Target, the tail fiber assembly protein of Pseudomonas trivialis: MIIVFDVDGRYLALADGIDPSEYADSIGGKAVTMVGEPPTEMHEPLIDGTWHIPEEVIYANAAAIETRWRLEQMPAALETLTAIQLGEIDILGTEQQWKDYWLSLRKWIASNPDFPDANKRPVQPS

Starting nanobody, numbered sequentially along its chain: EVQLVESGGGLVQPGGSLRLSCAASGRTDSIDDRGWFRQAPGQEREFVALIELDSGRADYSDSAKGRFTISRDNAKNTVYLQMNSLKPEDTGVYFCAALVIEDDLDIYWGQGTQVTVSS

Predicted complex (target, then binder):
């Protein structure tokens, strides 16, 4: 697969029948023979002939996973907290620990510098 | 010392729409977040939507995304849940919640309003 890059380093989609080398020359760009095919639909070409997934796509995918996890945890934490307040005694963790957990989940969003690193998730009381 | 009153529940056919309202009274200046949960018979209470009153940022469950919209009218101390394209699996009692974050978290619940989606 040959990809044409313009003078600014942006890659171009070419119509069928266009000679990549001739077109690249006509615009002062570069025709690059890529290493294999794109591994996934998310991969974009680099001028060095390799494929990569853009950082913003990696972040967006991780953020989606962490947001779903957060939304599963928050109502469960509220239910647990309510059970403690109603006198349930077989629940691990204190009322305050469950409040703190919910509060940390509320802040598990894009403005948090640790988000969306799954290794830095808020930790459920035990 | 926050009181919540839901309204707007009812019986609707699949594909229909309903708008739920939740009016807050009492210490309403202290409320940080407002939200909606629902509970079908024999099921656990399920998150639907949450909105931060200051920023207006809203979070939705997967089942609600694209069909439900949470909104607020801070002047009336009221939040709404607009429910479109309703399905039988949306049937349940819908509870509004008010979350007060001072030194720690306090949670207030409404009495619930029944939503039934049936052909």
């Amino acid at each position: 697969m040959i990809i044409v890059f313009d003078v600014d380093g942006r890659y171009l989609a070419l119509a069928d029948g266009i000679d990549p080398s001739e077109y690249a020359d006509s615009i002062g760009g570069k025709a690059v023979t890529m290493v294999g095919e794109p591994p996934t639909e998310m991969h974009e070409p680099l001028i060095d002939g390799t494929w990569h997934i853009p950082e913003e796509v990696i972040y967006a995918n991780a953020a989606a996973i962490e947001t779903r996890w957060r939304l599963e945890q928050m109502p469960a934490a509220l239910e647990t907290l309510t059970a403690i307040q109603l006198g349930e005694i077989d629940i691990l963790g204190t009322e305050q620990q469950w409040k703190d957990y919910w509060l940390s989940l509320r802040k598990w969003i894009a403005s948090n510098p640790d988000f969306p690193d799954a290794n830095k998730r808020p930790v459920q009381p035990s | 010392e926050v009181q919540l009153v839901e309204s707007g529940g009812g019986l609707v056919q699949p594909g229909g729409s309903l708008r739920l309202s939740c009016a807050a009274s009492g210490r309403t200046d202290s409320i940080d977040d407002r939200g909606w949960f629902r509970q079908a018979p024999g099921q656990e209470r399920e998150f639907v939507a949450l909105i931060e009153l200051d920023s207006g940022r809203a979070d939705y469950s997967d089942s609600a995304k694209g069909r439900f919209t949470i909104s607020r009218d801070n002047a009336k101390n009221t939040v709404y849940l607009q429910m479109n394209s309703l399905k039988p699996e949306d049937t349940g009692v819908y509870f509004c919640a008010a979350l007060v974050i001072e030194d720690d978290l306090d949670i207030y619940w409404g009495q619930g309003t029944q939503v039934t989606v049936s052909s």

All structures and binding outcomes here are computed rather than measured, so they may be mistaken.

## Design 1

Problem: The binder's Asp59 forms a salt bridge with target Arg70 and touches Leu71. Its Leu105 rests against target Lys99 and Trp102, with a backbone hydrogen bond to Lys99. What is the effect of glutamate in place of Asp59 and threonine in place of Leu105?

Solution: Unfavorable: predicted binding suffers, so the starting nanobody remains the working design. No reliable bound structure emerges. The smaller, polar threonine may cover Trp102 poorly, but either substitution could be responsible.

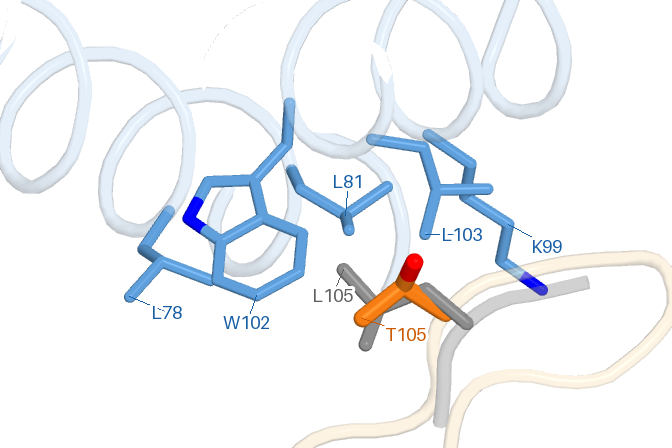
Threonine (orange) in place of Leu105 (gray), overlaid on the earlier pose beside target Lys99 and Trp102 (blue). Dashes in these pictures mark polar contacts in a single prediction; the text counts only contacts that most of the models share.

## Design 2

Problem: The binder's Ile101 touches target Leu103 and Arg106, and its Ile107 touches target Leu78. Do methionine in place of Ile101 and valine in place of Ile107 improve binding?

Solution: No, predicted binding stays about the same, and neither is kept. Met101 additionally reaches target Trp102, while Val107 only grazes target Gln85. Both positions seem to tolerate some hydrophobic alternatives.

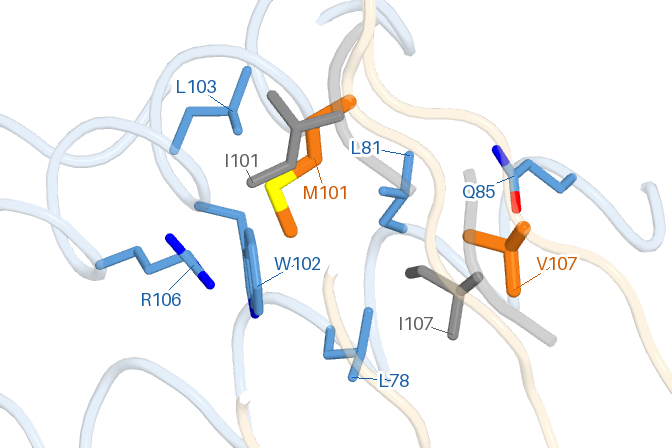
Methionine in place of Ile101 and valine in place of Ile107, with target Leu78, Gln85, Trp102, Leu103 and Arg106.

## Design 3

Problem: The binder's Ile107 lies against target Leu78. Can valine in place of Ile107, alone, be regarded as beneficial?

Solution: No, it is predicted to be inconsequential, and isoleucine stays. The shorter valine only brushes Leu78, suggesting that this contact contributes little.

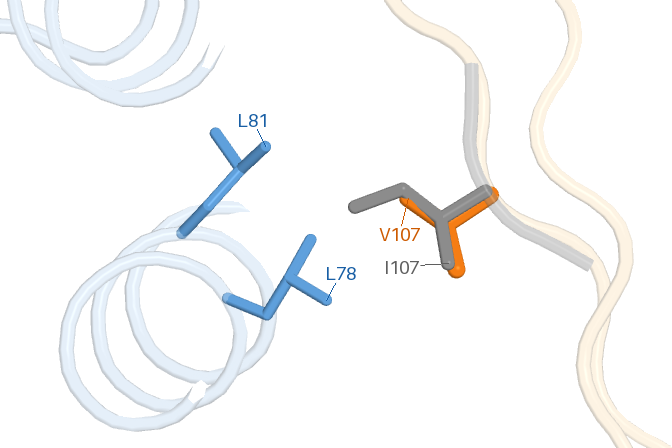
Valine in place of Ile107, with target Leu78 and Leu81.

## Design 4

Problem: The binder's Arg57 touches target Ile109 and sits near the similarly charged Arg70, while its Leu105 meets target Lys99 and Trp102. Alanine in place of Arg57 with glycine in place of Leu105: keep or discard?

Solution: Discard; predicted binding worsens. The binder cannot be placed with confidence. Losing the whole leucine side chain is a plausible cause, although alanine's effect is not separated from it.

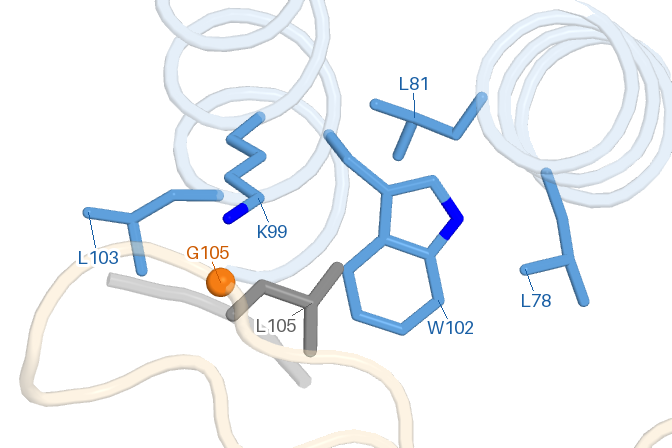
Glycine in place of Leu105, with target Lys99, Trp102 and Leu103.

## Design 5

Problem: The binder's Glu52 packs and pairs its charge with target Arg106. Its Asp59 pairs with target Arg70 and touches Leu71. With tyrosine in place of Glu52 and glutamate in place of Asp59, is the binder better, worse or equivalent?

Solution: Equivalent, by prediction, so the working design stands. Tyr52 lies against Arg106 without a salt bridge, and Glu59 preserves the aspartate's contacts. A charge at position 52 appears dispensable here.

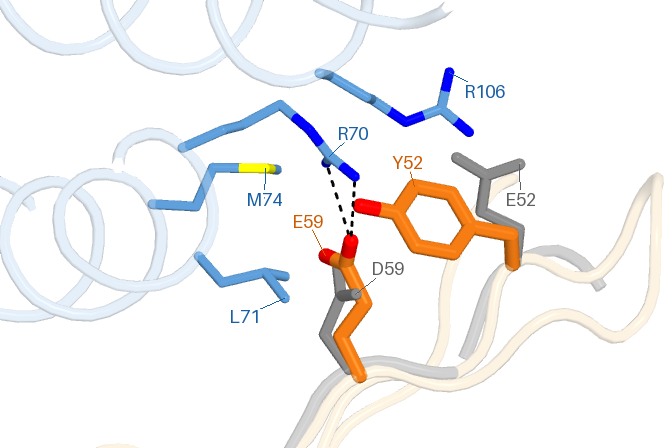
Tyrosine in place of Glu52 and glutamate in place of Asp59, with the earlier binder overlaid on the new pose near target Arg70, Leu71 and Arg106.

## Design 6

Problem: In the binder's CDR3 loop, Leu99 and Leu105 both contact target Trp102, and Leu105 also meets target Lys99. Does binding go down with aspartate in place of Leu99 and valine in place of Leu105?

Solution: Yes, predicted binding drops sharply, and both leucines stay. There is no dependable structure to inspect. Burying a charge beside tryptophan is probably costly, and shortening the other leucine may add to the loss.

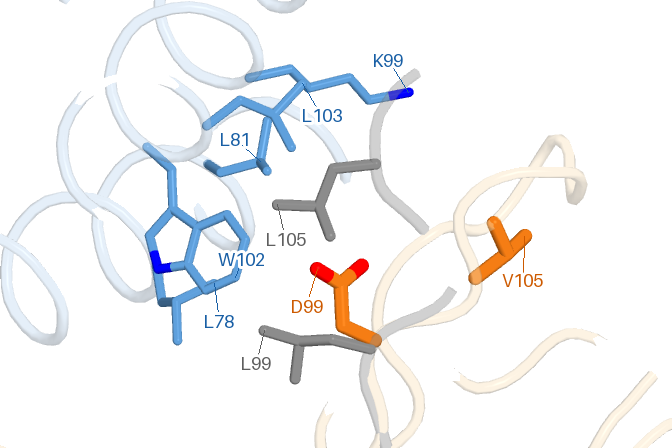
Aspartate in place of Leu99 and valine in place of Leu105, overlaid on the earlier pose near target Leu78, Lys99 and Trp102.

## Design 7

Problem: Asp33, in the binder's CDR1, sits against target Arg106 and forms a salt bridge with it. How does tryptophan in place of Asp33 affect binding?

Solution: Unfavorably: modelled binding suffers, and the substitution is dropped. The bound arrangement is uncertain, but the large ring may crowd the space beside Arg106 while offering it no opposite charge.

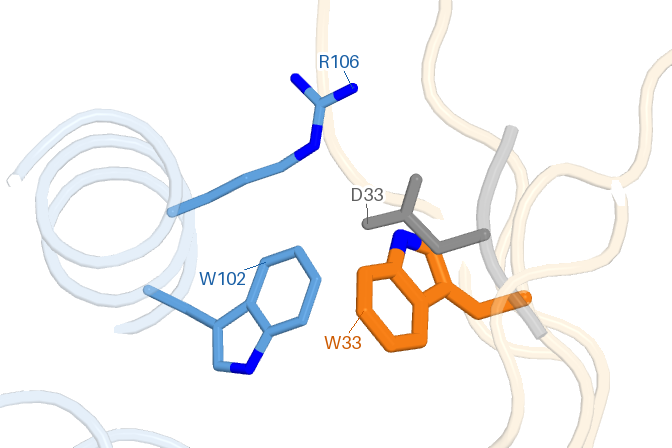
Tryptophan in place of Asp33, with target Trp102 and Arg106.

## Design 8

Problem: The binder's Ile107 contacts target Leu78. Does leucine in place of Ile107 make it bind better?

Solution: No, computed binding is much the same, and the working design is unchanged. Leu107 meets target Gln85 instead, while other contacts come and go. With valine also tolerated, the exact shape here seems unimportant.

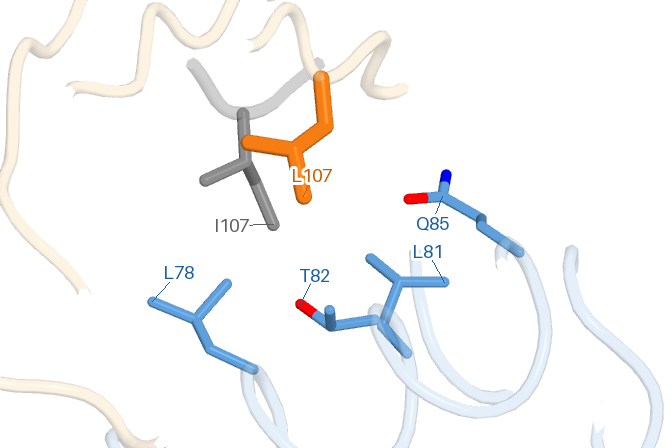
Leucine in place of Ile107, with target Leu78, Thr82 and Gln85.

## Design 9

Problem: The binder's Asp33 pairs with target Arg106, whereas its Asp103, in CDR3, has no lasting target contact. Can serine in place of Asp33 with glycine in place of Asp103 be considered beneficial?

Solution: Yes, the pair is predicted to be beneficial and enters the working design. Ser33 makes no stable contact, but the binder's Asp32 takes over the bridge to Arg106. Gly103 grazes target Leu103. Elsewhere, binder Phe47 gains a backbone hydrogen bond to target Glu79, and binder Asp59 loses its bridge to target Arg70. Smaller, uncharged residues may let the loops settle differently, though neither substitution can be credited alone.

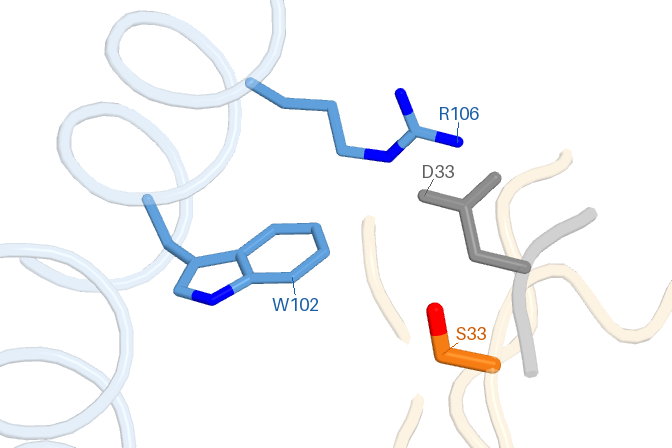
Serine in place of Asp33, with target Trp102 and Arg106.

## Design 10

Problem: The binder's Asp104 hydrogen-bonds to target Gln96, near the similarly charged Asp100. Its Leu105 now touches target Lys99, Trp102 and Leu103. Leucine in place of Asp104 with phenylalanine in place of Leu105: keep or discard?

Solution: Discard; binding is expected to worsen. Leu104 finds no consistent partner, and Phe105 loses both the Leu103 contact and the backbone hydrogen bond to Lys99. The added hydrophobic bulk apparently cannot replace those interactions.

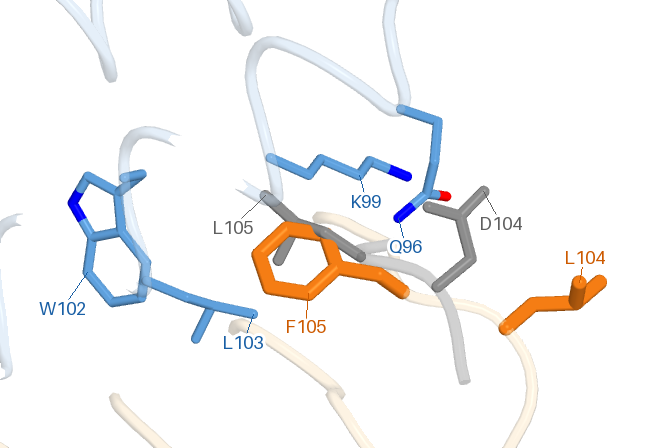
Leucine in place of Asp104 and phenylalanine in place of Leu105, with the earlier binder overlaid on the new pose near target Gln96, Lys99 and Trp102.

## Design 11

Problem: The binder's Asp104 bonds to target Gln96, and its Leu105 nestles among target Lys99, Trp102 and Leu103. Do tyrosine in place of Asp104 and isoleucine in place of Leu105 give a better, worse or equivalent binder?

Solution: A far worse binder is predicted, and neither is kept. No trustworthy pose shows why. Isoleucine branches nearer the backbone than leucine and may fit badly, or tyrosine may be too large.

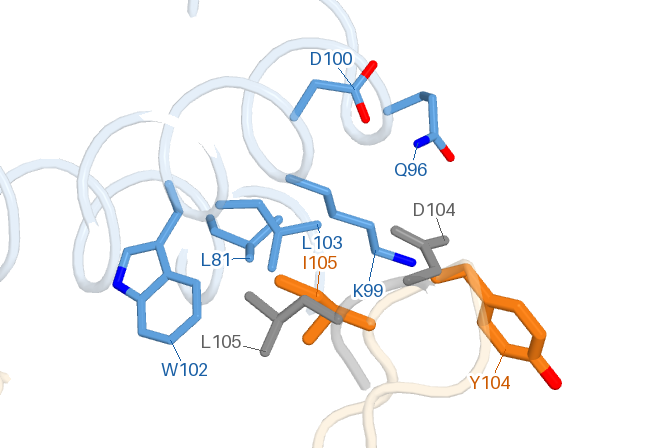
Tyrosine in place of Asp104 and isoleucine in place of Leu105, with target Gln96, Lys99, Asp100 and Trp102.

## Design 12

Problem: The binder's Asp32 forms a salt bridge with target Arg106, and its Leu105 contacts target Lys99, Trp102 and Leu103. Does binding fall with threonine in place of Asp32 and valine in place of Leu105?

Solution: Yes, computed binding falls steeply, so the working design stands. The complex is too uncertain to interpret, but the pair plausibly removes a salt bridge and hydrophobic packing at once.

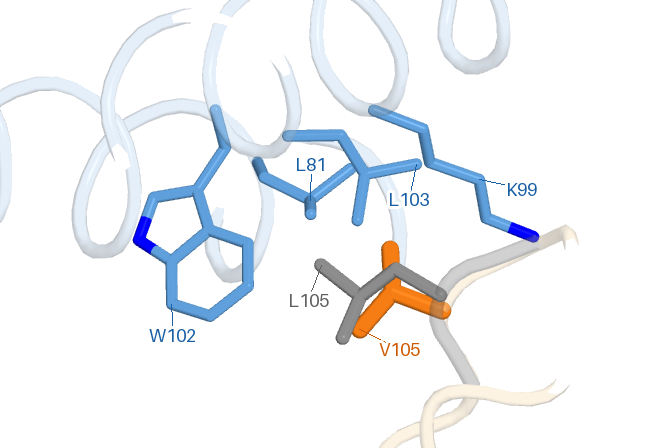
Valine in place of Leu105, with target Lys99, Trp102 and Leu103.

## Design 13

Problem: The binder's Ile101 now rests on target Trp102 and Leu103. What is the effect of phenylalanine in place of Ile101?

Solution: Unfavorable: predicted binding suffers, and isoleucine stays. Phe101 retains Leu103 but loses Trp102, and the binder's Leu105 no longer reaches target Leu103. A rigid ring seems to disturb a cluster that earlier accommodates flexible methionine.

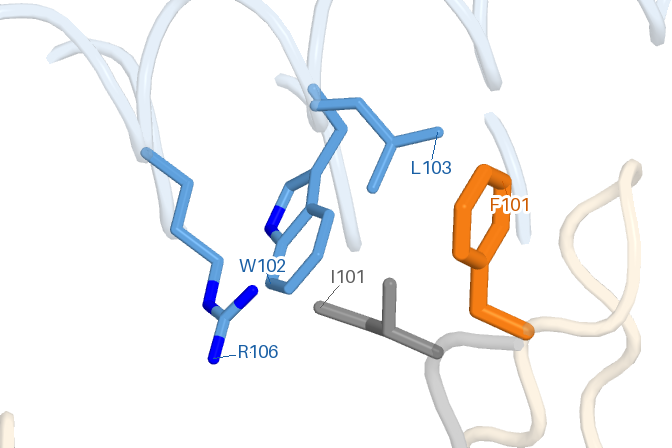
Phenylalanine in place of Ile101, with target Trp102, Leu103 and Arg106.

## Design 14

Problem: Arg57, in the binder's CDR2, holds a positive charge near target Arg70. Does histidine in place of Arg57 improve binding?

Solution: No, modelled binding stays about level, and histidine is not adopted. His57 has no regular target contact. Simply easing the repulsion appears insufficient.

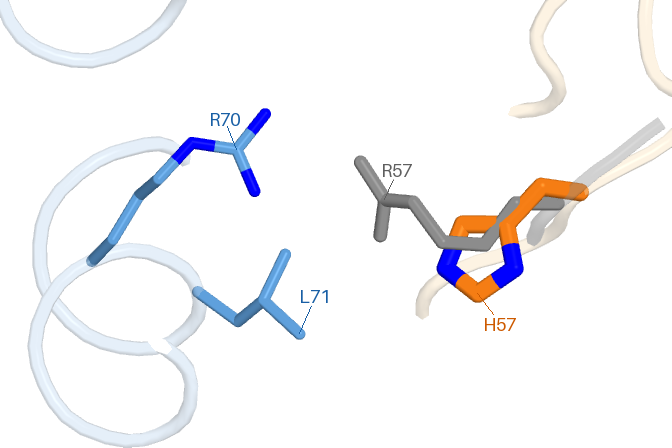
Histidine in place of Arg57, with target Arg70 and Leu71.

## Design 15

Problem: The binder's Arg57 lies near target Arg70, and its Asp106 forms a salt bridge with target Lys99. Can glutamate in place of both Arg57 and Asp106 be regarded as beneficial?

Solution: Yes, a benefit is predicted, and both join the working design. Glu106 keeps the bridge, Glu57 has no persistent contact, and binder Ile101 regains target Arg106. Reversing the charge near Arg70 may help, as may a longer reach toward Lys99, but the two effects are not separated.

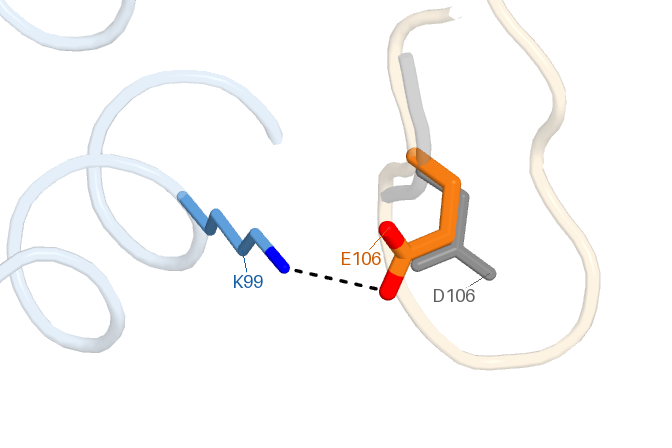
Glutamate in place of Asp106, with target Lys99.

## Design 16

Problem: The binder's Asp59, in CDR2, now only skims target Leu71 and Pro75. Does binding go down with threonine in place of Asp59?

Solution: No, predicted binding goes up instead, and threonine is carried forward. Thr59 settles against Leu71, and binder Phe37 and Leu50 gain contacts with target Glu79 and Leu78, respectively. With the aspartate's salt bridge already gone, an uncharged side chain bearing a methyl group probably suits this nonpolar patch better.

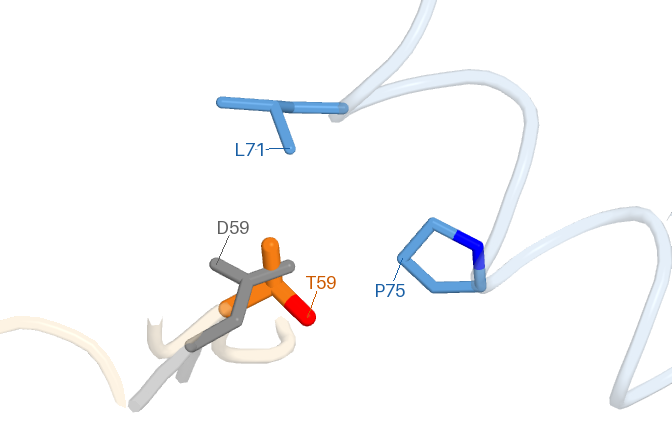
Threonine in place of Asp59, with target Leu71 and Pro75.

## Design 17

Problem: The binder's Leu105 touches target Lys99, Trp102 and Leu103, and its Glu106 pairs with that lysine. How do tyrosine in place of Leu105 and arginine in place of Glu106 affect binding?

Solution: Very unfavorably: predicted binding suffers greatly, and neither is kept. Tyr105 loses Trp102, the new arginine finds no stable partner, and binder Asp104 loses its bonds to target Gln96 and Lys99. Poorer packing and the loss of both salt bridges to Lys99 may each contribute.

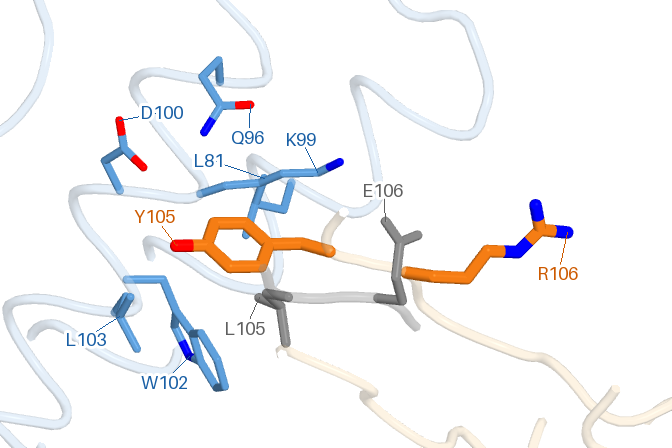
Tyrosine in place of Leu105 and arginine in place of Glu106, with target Gln96, Lys99 and Trp102.

## What the predictions favor

The best overall is design 16: EVQLVESGGGLVQPGGSLRLSCAASGRTDSIDSRGWFRQAPGQEREFVALIELDSGEATYSDSAKGRFTISRDNAKNTVYLQMNSLKPEDTGVYFCAALVIEGDLEIYWGQGTQVTVSS

It carries Ser33, Glu57, Thr59, Gly103 and Glu106 and is predicted to bind far better than the starting nanobody, with moderate confidence in the modelled interface.

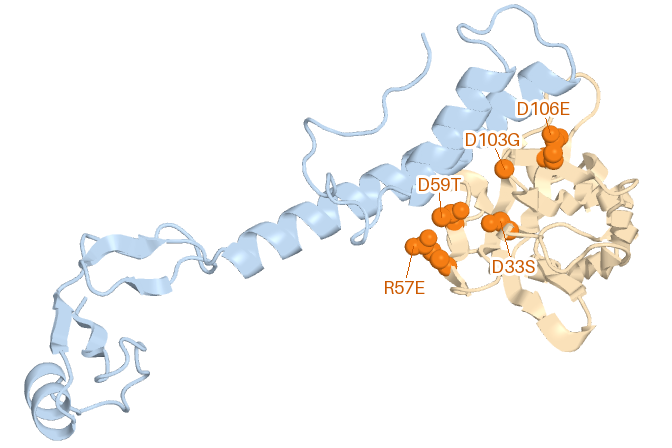
The final complex, with the target pale blue, the binder pale orange and the substituted side chains as orange spheres.

The predictions favor aliphatic side chains at binder positions 99, 101 and 105, gathered around Trp102 on the target's helical surface. Leucine looks safest at 105: every design replacing it fares worse, although each also carries a second substitution. The binder's Phe37, Phe47, Leu50, Thr59 and Trp109 extend the packing across the target from Leu71 to Thr82.

Around this core, they favor acidic binder residues facing the target's positive charges: Asp32 and Glu52 at target Arg106, Asp104 and Glu106 at target Lys99, and Glu57, which in the final model bridges to target Arg70. Acid is not needed everywhere, since threonine is preferred at binder position 59, as is the combination of Ser33 and Gly103. Position 107 accepts isoleucine, valine or leucine.

They disfavor bulky rings at binder positions 33 and 101. On the weaker evidence of paired substitutions, they also disfavor a charge at 99 and the removal of the acids at 32, 104 and 106.